An arginine near the end of a helix sits at the heart of this site on small ribosomal subunit protein uS8 from the Parcubacteria group. The binder is an antibody Fv. Every structure and binding outcome here is computed rather than measured.

Target sequence: MTDPIADMLVRIKNAQAAKKETVSFEYSNIKLEIAAVLERAGYVESVERKGRKGGKQIEVKLLYDESGSPKISGGKRVSKPSQRIYQRCREIYALKNGFGITIYSTPKGIMTDREARKNKLGGEVLMELW

Starting design: VH: QVQLQESGPGLVKPSETLSLTCTVSGFSDDYYYSHWVRQAPGKGLEWLGVINEDGKTQYNTPFTSRLTISVDTSKNQFSLKLSSVTAADTAVYYCARGTFSSASHWGQGTLVTVSS VL: EIVLTQSPDFQSVTPKEKVTITCRASQSVDIALHWYQQKPDQSPKLLIKHASKLESGIPSRFSGSGSGTDFTLTINSLEAEDAATYYCQQSVISPLTFGQGTKLEIK

Predicted starting complex, target first:
Amino acid sequence: MTDPIADMLVRIKNAQAAKKETVSFEYSNIKLEIAAVLERAGYVESVERKGRKGGKQIEVKLLYDESGSPKISGGKRVSKPSQRIYQRCREIYALKNGFGITIYSTPKGIMTDREARKNKLGGEVLMELW
Amino acid sequence: QVQLQESGPGLVKPSETLSLTCTVSGFSDDYYYSHWVRQAPGKGLEWLGVINEDGKTQYNTPFTSRLTISVDTSKNQFSLKLSSVTAADTAVYYCARGTFSSASHWGQGTLVTVSS
Amino acid sequence: EIVLTQSPDFQSVTPKEKVTITCRASQSVDIALHWYQQKPDQSPKLLIKHASKLESGIPSRFSGSGSGTDFTLTINSLEAEDAATYYCQQSVISPLTFGQGTKLEIK
């Protein structure tokens, strides 16, 4: 696995497109932090850490509106191991004119574009979701 | 079933430190956030702060200089210390647990009165 | 800080009627808006997460809608037990904030 963050994004996108209730993937600290950011921003319903017998999983409950339309309709891995992408605080912008979310890794943790701007932090641009 | 219970003194003198503990019982491996919320008599709910299972905190702005939230995962407890209290800090204090976004489990609340 | 303004502050309501409570945010909160019920002398109880997702164990007569800045909690066919104060709460950005509350009384 060469990009575990991209793998997480793909798993979420595929599960959302297939209208699944949940999606699971292997635990890591950064994946849990990203999932927590999605939950507080209203992109997923809940995040649980599950694991027994030495295996650890993150389970994410996905959001749909009453018509069955998914909350997450797309996403893009921005920074990659082969080429990291960074932005300064002043370079941070709202995705798609306020539609969607950009997730940053900053010195103070994983956060959204809105949180990074509030805290006047720049960082690595991990992914975009809409 | 997760259950929360607040404990601590119900009366605190002005300028002293209000100290409360929330004891959490019931089994869960879920990732969680632990919140403190208060409600002055006849008033609405006021979020004080939150702590995650790694001990990272966020505090409501007016309390950043006076508030300390801590966690003891070995005892399934988290606590609140609010220094330099005044009569304005008289309230029912709730501990609560859930995700960062919302609290699904609440303690019964404990009234803390700040009076001479 | 995001200010949430609820309307009305107080409403006297008749059983079996439809009740609507609104919450307006000073800035967009997307769908990161949640609703709590607090009965007299009780702790708050989570009703709805993320604008419209009913919490487990909450009766289906409760529903939520909205996104951005304008949100609605609806009680279809009010029951006597629904007499309580209702609060909205946002989670899109710290500090977490609550609305001032809407008190429902049964007439």
């Amino acid at each position: 696995m060469t990009d575990p963050i991209a793998d997480m994004l793909v798993r979420i996108k595929n599960a959302q497109a297939a209208k699944k209730e949940t999606v699971s993937f292997e635990y890591s600290n950064i994946k849990l932090e990203i999932a927590a950011v999605l939950e507080r921003a209203g992109y997923v319903e809940s995040v649980e850490r599950k694991g027994r017998k030495g295996g650890k999983q993150i389970e994410v409950k996905l959001l749909y509106d009453e018509s069955g339309s998914p909350k997450i309709s797309g996403g893009k891995r921005v920074s990659k191991p082969s080429q990291r992408i960074y932005q300064r605080c002043r370079e941070i912008y709202a995705l798609k004119n306020g539609f969607g979310i950009t997730i940053y890794s900053t010195p103070k943790g994983i956060m959204t574009d809105r949180e990074a701007r509030k805290n006047k932090l720049g960082g690595e641009v991990l992914m975009e979701l809409w | 079933q997760v259950q929360l219970q607040e404990s601590g003194p119900g009366l605190v003198k002005p300028s002293e430190t209000l100290s409360l503990t929330c004891t959490v019982s019931g089994f869960s491996d879920d990732y969680y956030y632990s919140h403190w919320v208060r409600q002055a008599p006849g008033k609405g709910l006021e979020w004080l702060g939150v702590i995650n299972e790694d001990g990272k905190t966020q505090y409501n702005t007016p309390f950043t200089s006076r508030l300390t939230i801590s966690v003891d995962t070995s005892k399934n407890q988290f606590s609140l210390k609010l220094s330099s209290v005044t009569a304005a800090d008289t309230a029912v204090y709730y501990c609560a647990r859930g995700t960062f976004s919302s609290a699904s489990h609440w303690g019964q609340g404990t009234l803390v009165t700040v009076s001479s | 800080e995001i200010v949430l303004t609820q309307s009305p502050d107080f409403q006297s309501v008749t059983p079996k009627e439809k009740v609507t409570i609104t919450c307006r945010a000073s800035q967009s909160v997307d769908i990161a808006l949640h609703w709590y019920q607090q009965k007299p002398d009780q702790s708050p109880k989570l009703l709805i997460k993320h604008a419209s997702k009913l919490e487990s164990g909450i009766p289906s007569r409760f529903s939520g809608s909205g996104s951005g800045t304008d949100f609605t909690l609806t009680i279809n066919s009010l029951e006597a037990e629904d007499a309580a104060t209702y609060y909205c709460q946002q989670s899109v950005i710290s500090p977490l904030t609550f609305g001032q509350g809407t008190k429902l009384e049964i007439k």

Numbering runs sequentially along each chain, not by an antibody scheme. That arginine is target R40, and the CDR3 loops of both antibody chains meet it. Each mutant is compared with the parent, meaning the best design so far.

Would A to W at light-chain position 32 tighten or loosen the predicted grip on the target? Loosen it greatly. This CDR-L1 alanine only grazes target R40 and A41, and with tryptophan the complex cannot be modelled reliably. Sparse contact need not mean spare room: the large indole probably cannot fit.

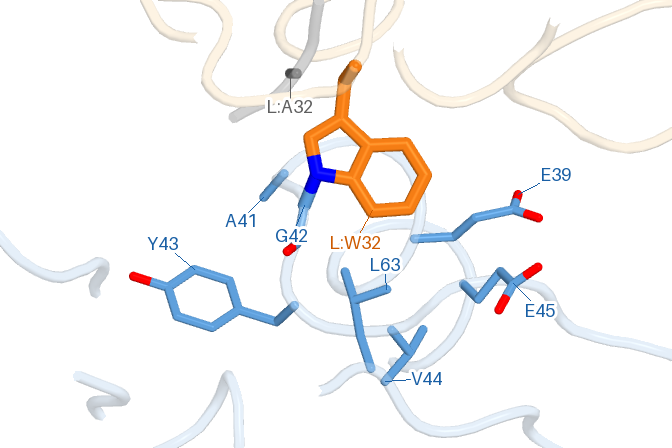
Light-chain A to W at position 32 near target A41, G42 and Y43, with the old side chain gray, the new one orange and target residues blue. In every panel, a dashed line is a polar contact in that particular model; some don't hold up in repeat predictions, and the text doesn't count them.

Is predicted binding impaired by I to E at light-chain position 31? Yes, severely. The isoleucine, also in CDR-L1, rests against target G42 and K71, whereas the mutant finds no convincing placement. Glutamate might seem a natural partner for lysine, but this spot likely needs a nonpolar surface.

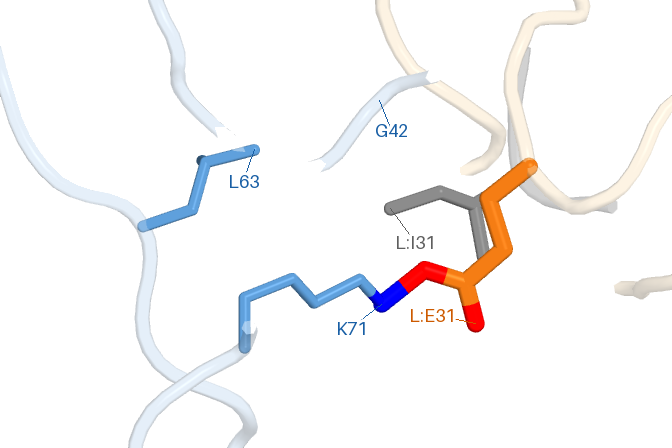
Light-chain I to E at position 31, with target G42, L63 and K71.

Suppose F to V at heavy-chain position 100 were present. Would the antibody become a poorer binder? No, it is predicted to be a better one, and this mutant becomes the parent. In CDR-H3, phenylalanine lies against target R40, while valine touches both A36 and R40. The compact, branched side chain may sit more comfortably on the helix.

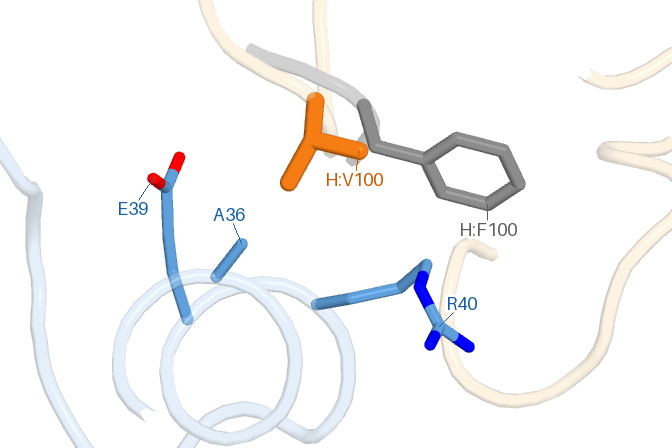
Heavy-chain F to V at position 100, with target A36, E39 and R40.

What is the net effect of S to Y at light-chain position 94? A net gain in predicted binding, so the replacement is kept. This CDR-L3 residue retains its backbone hydrogen bond to target K118 and now also leans on R40, while the backbone of light-chain S91 gains a hydrogen bond to that arginine. Aromatic rings pack well against arginine, which plausibly explains the gain.

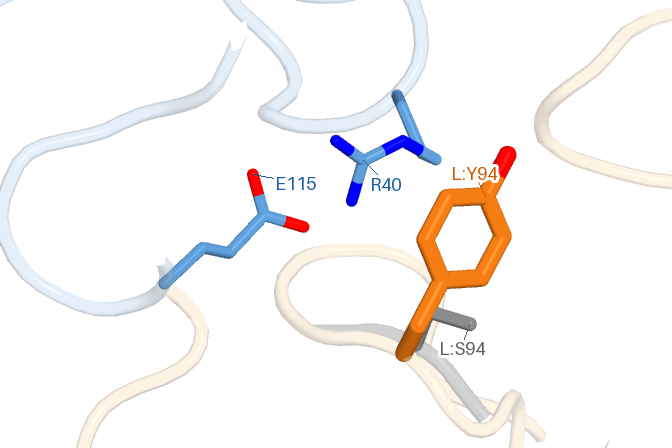
Light-chain S to Y at position 94, with target R40 and E115.

Is the mutant with I to L at light-chain position 93 predicted to be the better binder? No, it is comparable, and isoleucine stays. In CDR-L3, isoleucine contacts target R114, and leucine reaches E115 as well. These similarly sized nonpolar side chains appear to do much the same job.

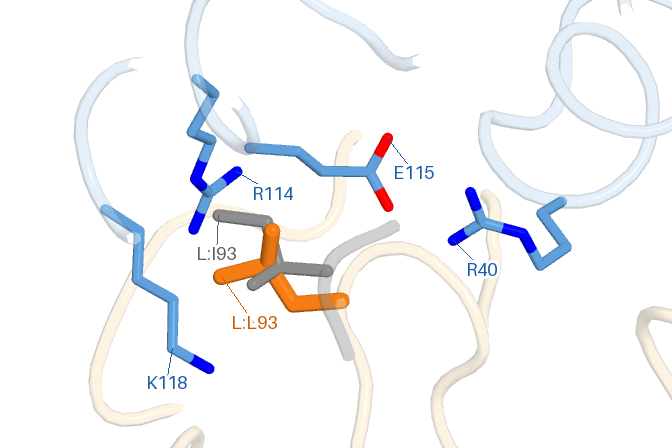
Light-chain I to L at position 93, with target R114, E115 and K118.

Would S to Y at heavy-chain position 101 tighten or loosen the modelled grip? Loosen it sharply. The CDR-H3 serine nestles against target E39 and hydrogen-bonds to it, but tyrosine yields no trustworthy complex. Although both carry a hydroxyl, tyrosine holds it much farther out, on a ring that probably crowds the helix.

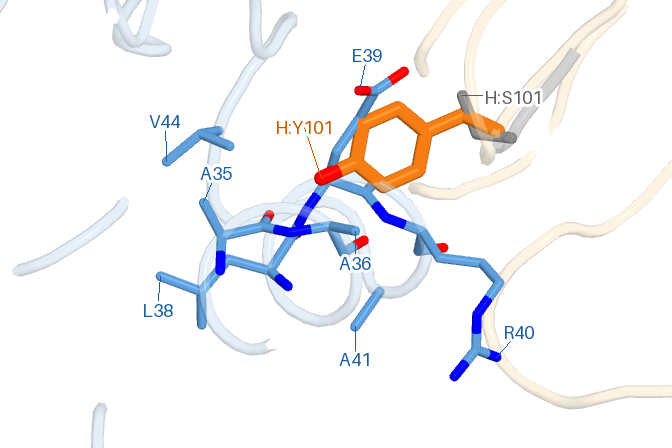
Heavy-chain S to Y at position 101, overlaid on the parent's pose, with target A36, E39 and R40.

Is predicted binding impaired by S to Y at light-chain position 91? Yes, badly. This CDR-L3 serine lies against target R40, with hydrogen bonds from its side chain to the arginine's backbone and between its own backbone and the arginine's side chain. The mutant cannot be placed with confidence, suggesting that this close fit leaves no room for a ring.

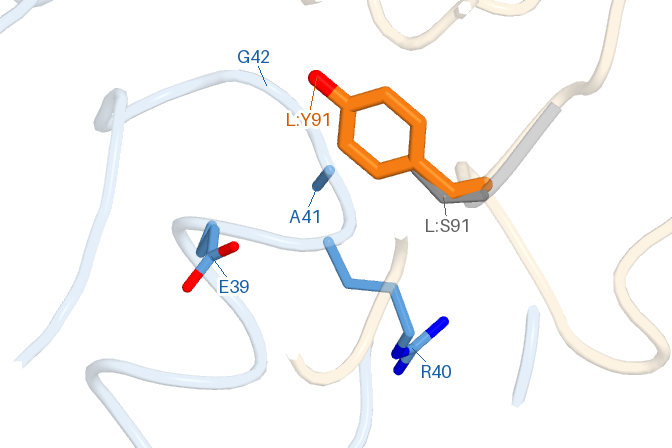
Light-chain S to Y at position 91, overlaid on the parent's pose, with target E39, R40 and A41.

Suppose S to F at light-chain position 91 were present instead. Would the antibody become a poorer binder? Yes, a far poorer one in the prediction. Phenylalanine still touches target R40 but loses the serine's hydrogen bonds, and light-chain A32 loses contact with target A41. A new backbone hydrogen bond between heavy-chain Y31 and target R49 apparently cannot compensate. Both aromatic replacements point to a need for something small.

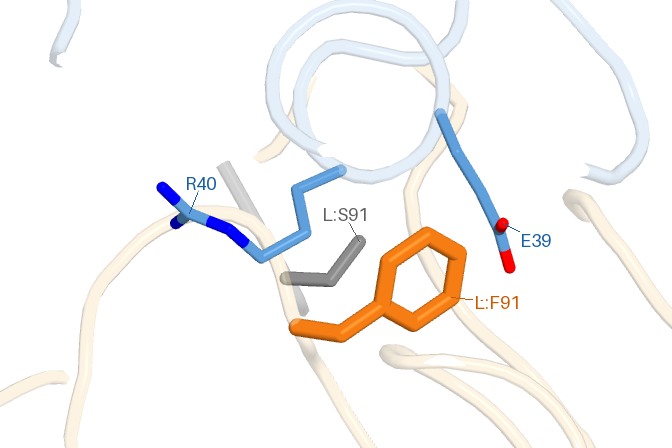
Light-chain S to F at position 91, with target E39 and R40.

What is the net effect of K to V at heavy-chain position 56? Essentially none on predicted binding, so lysine remains. This CDR-H2 lysine hydrogen-bonds to target N29 and forms a salt bridge with E33, whereas valine makes no lasting contact. Those polar interactions may earn little more than they cost in displaced water.

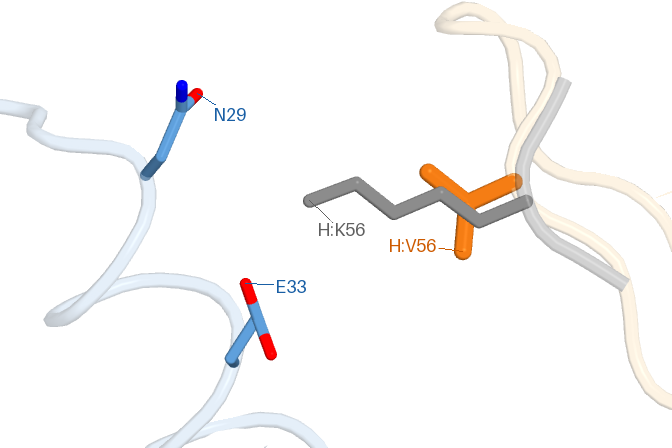
Heavy-chain K to V at position 56, with target N29 and E33.

Is A to W at light-chain position 32 predicted to give a better binder in the present parent? No, a much worse one. Alanine now sits against target A41, and tryptophan again leaves the complex without a reliable arrangement. The replacements carried forward seem to have opened no space here.

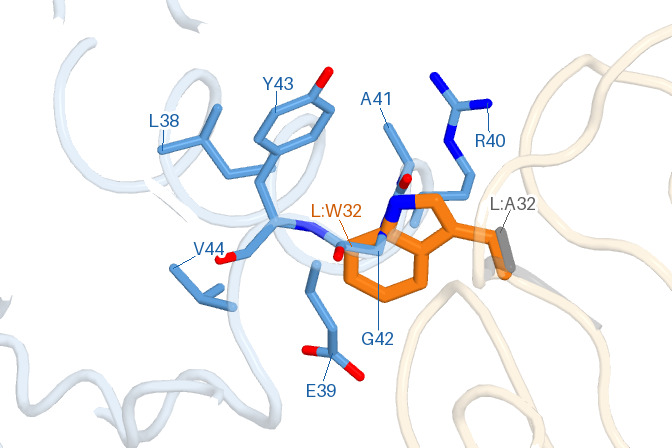
Light-chain A to W at position 32, overlaid on the parent's pose, with target R40, A41 and G42.

Would D to W at heavy-chain position 30 tighten or loosen the predicted grip? Neither, likely, and the parent is unchanged. The CDR-H1 aspartate just brushes target R49 and K50, while tryptophan spreads across E48, R49 and K50. The added contact brings no clear benefit, perhaps because these charged residues offer little nonpolar shelter.

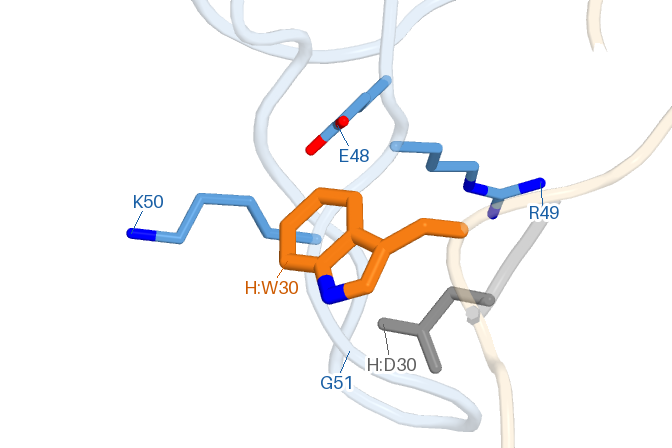
Heavy-chain D to W at position 30, with target E48, R49 and K50.

Is predicted binding impaired by S to R at heavy-chain position 102? Not at all; it is enhanced, and the mutant becomes the parent. Serine has no persistent target contact, but arginine reaches from CDR-H3 to form a salt bridge with target E39 and a hydrogen bond to the backbone of E45. Its length and positive charge seem well matched to this acidic patch. Elsewhere, heavy-chain D54 gains a salt bridge with target R49, and heavy-chain S101 settles against target R40.

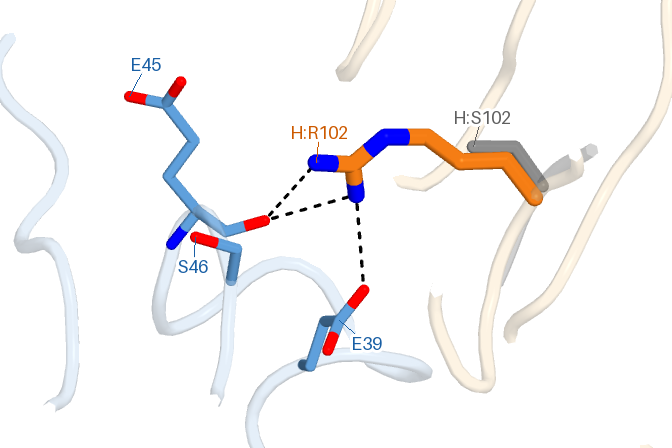
Heavy-chain S to R at position 102, with target E39, E45 and S46.

Suppose A to Y at light-chain position 32 were present. Would the antibody become a poorer binder? Yes, it is expected to be far poorer. Alanine's methyl group fits against target A41, while tyrosine gives no dependable bound structure. Even a ring smaller than tryptophan's appears too bulky.

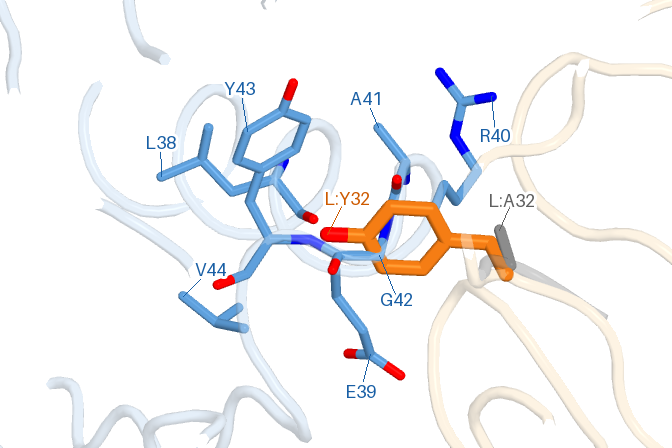
Light-chain A to Y at position 32, overlaid on the parent's pose, with target R40, A41 and G42.

What is the net effect of K to R at heavy-chain position 56? No appreciable change in computed binding, and lysine is retained. Arginine preserves the positive charge and the salt bridge with target E33. Together with the valine result, this suggests a tolerant position.

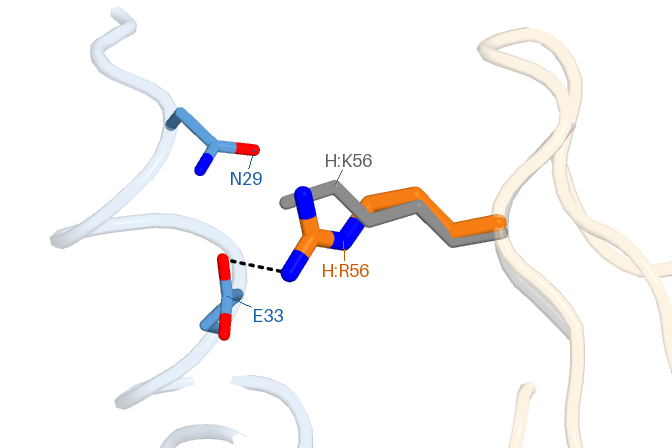
Heavy-chain K to R at position 56, with target N29 and E33.

Is the mutant with V to F at heavy-chain position 100 predicted to be the better binder here? No, much worse, so valine stays. Valine now contacts target A36, E39 and R40, and phenylalanine gives up E39. Heavy-chain S101 also stops packing against that glutamate, heavy-chain D54 loses its salt bridge with target R49, and light-chain V92 loses its backbone-to-backbone hydrogen bond with target R40. Although light-chain H50 gains a hydrogen bond to the target's E39 backbone, the ring seems to unsettle both chains.

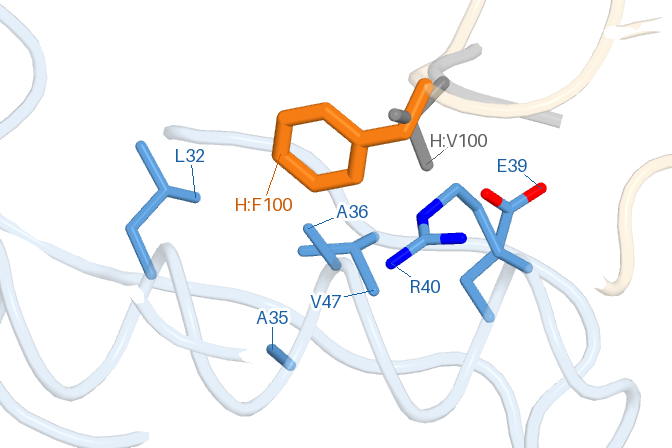
Heavy-chain V to F at position 100, with target A36, E39 and R40.

Would V to E at light-chain position 92 tighten or loosen the predicted grip? Loosen it, so the parent stands. In CDR-L3, glutamate keeps valine's contact with target A41 and its backbone hydrogen bond to the R40 side chain, and adds a salt bridge with target R114. However, the backbone-to-backbone bond with R40 disappears. That loss, along with the cost of partly burying a charge, may outweigh the new pairing.

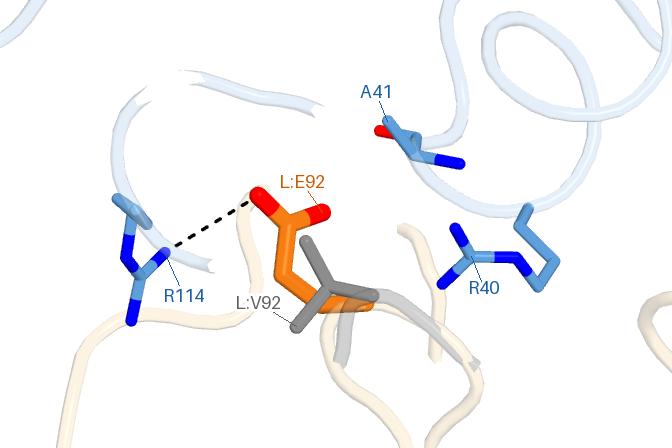
Light-chain V to E at position 92, with target R40, A41 and R114.

The best design overall carries F to V at heavy-chain position 100, S to R at heavy-chain position 102 and S to Y at light-chain position 94. It is predicted to bind far better than the starting design.

Final design: VH: QVQLQESGPGLVKPSETLSLTCTVSGFSDDYYYSHWVRQAPGKGLEWLGVINEDGKTQYNTPFTSRLTISVDTSKNQFSLKLSSVTAADTAVYYCARGTVSRASHWGQGTLVTVSS VL: EIVLTQSPDFQSVTPKEKVTITCRASQSVDIALHWYQQKPDQSPKLLIKHASKLESGIPSRFSGSGSGTDFTLTINSLEAEDAATYYCQQSVIYPLTFGQGTKLEIK

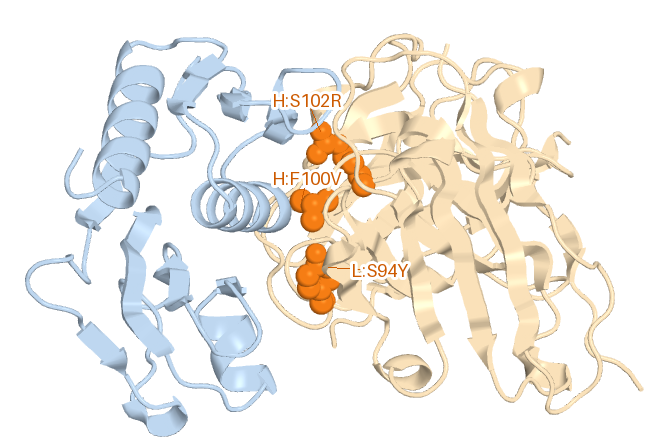
The whole final complex, with the target pale blue, the binder pale orange and side chains that differ from the start as orange spheres.

The predictions favor a binder that fits closely around target E39, R40 and A41. On the heavy chain, that means compact V100 against the helix, small S101 hydrogen-bonding to target E39, and long, positive R102 pairing with the same glutamate. On the light chain, they favor small residues at positions 32 and 91, nonpolar ones at 31 and 92, and tyrosine at 94 to lie against target R40. Heavy-chain positions 30 and 56 and light-chain position 93 tolerate the replacements tried, with no clear predicted gain.

The predictions argue against aromatic bulk at light-chain positions 32 and 91 or heavy-chain positions 100 and 101, and against glutamate at light-chain positions 31 and 92, even with a positive target residue nearby. They favor added contacts when the close packing and hydrogen bonds around target R40 stay intact.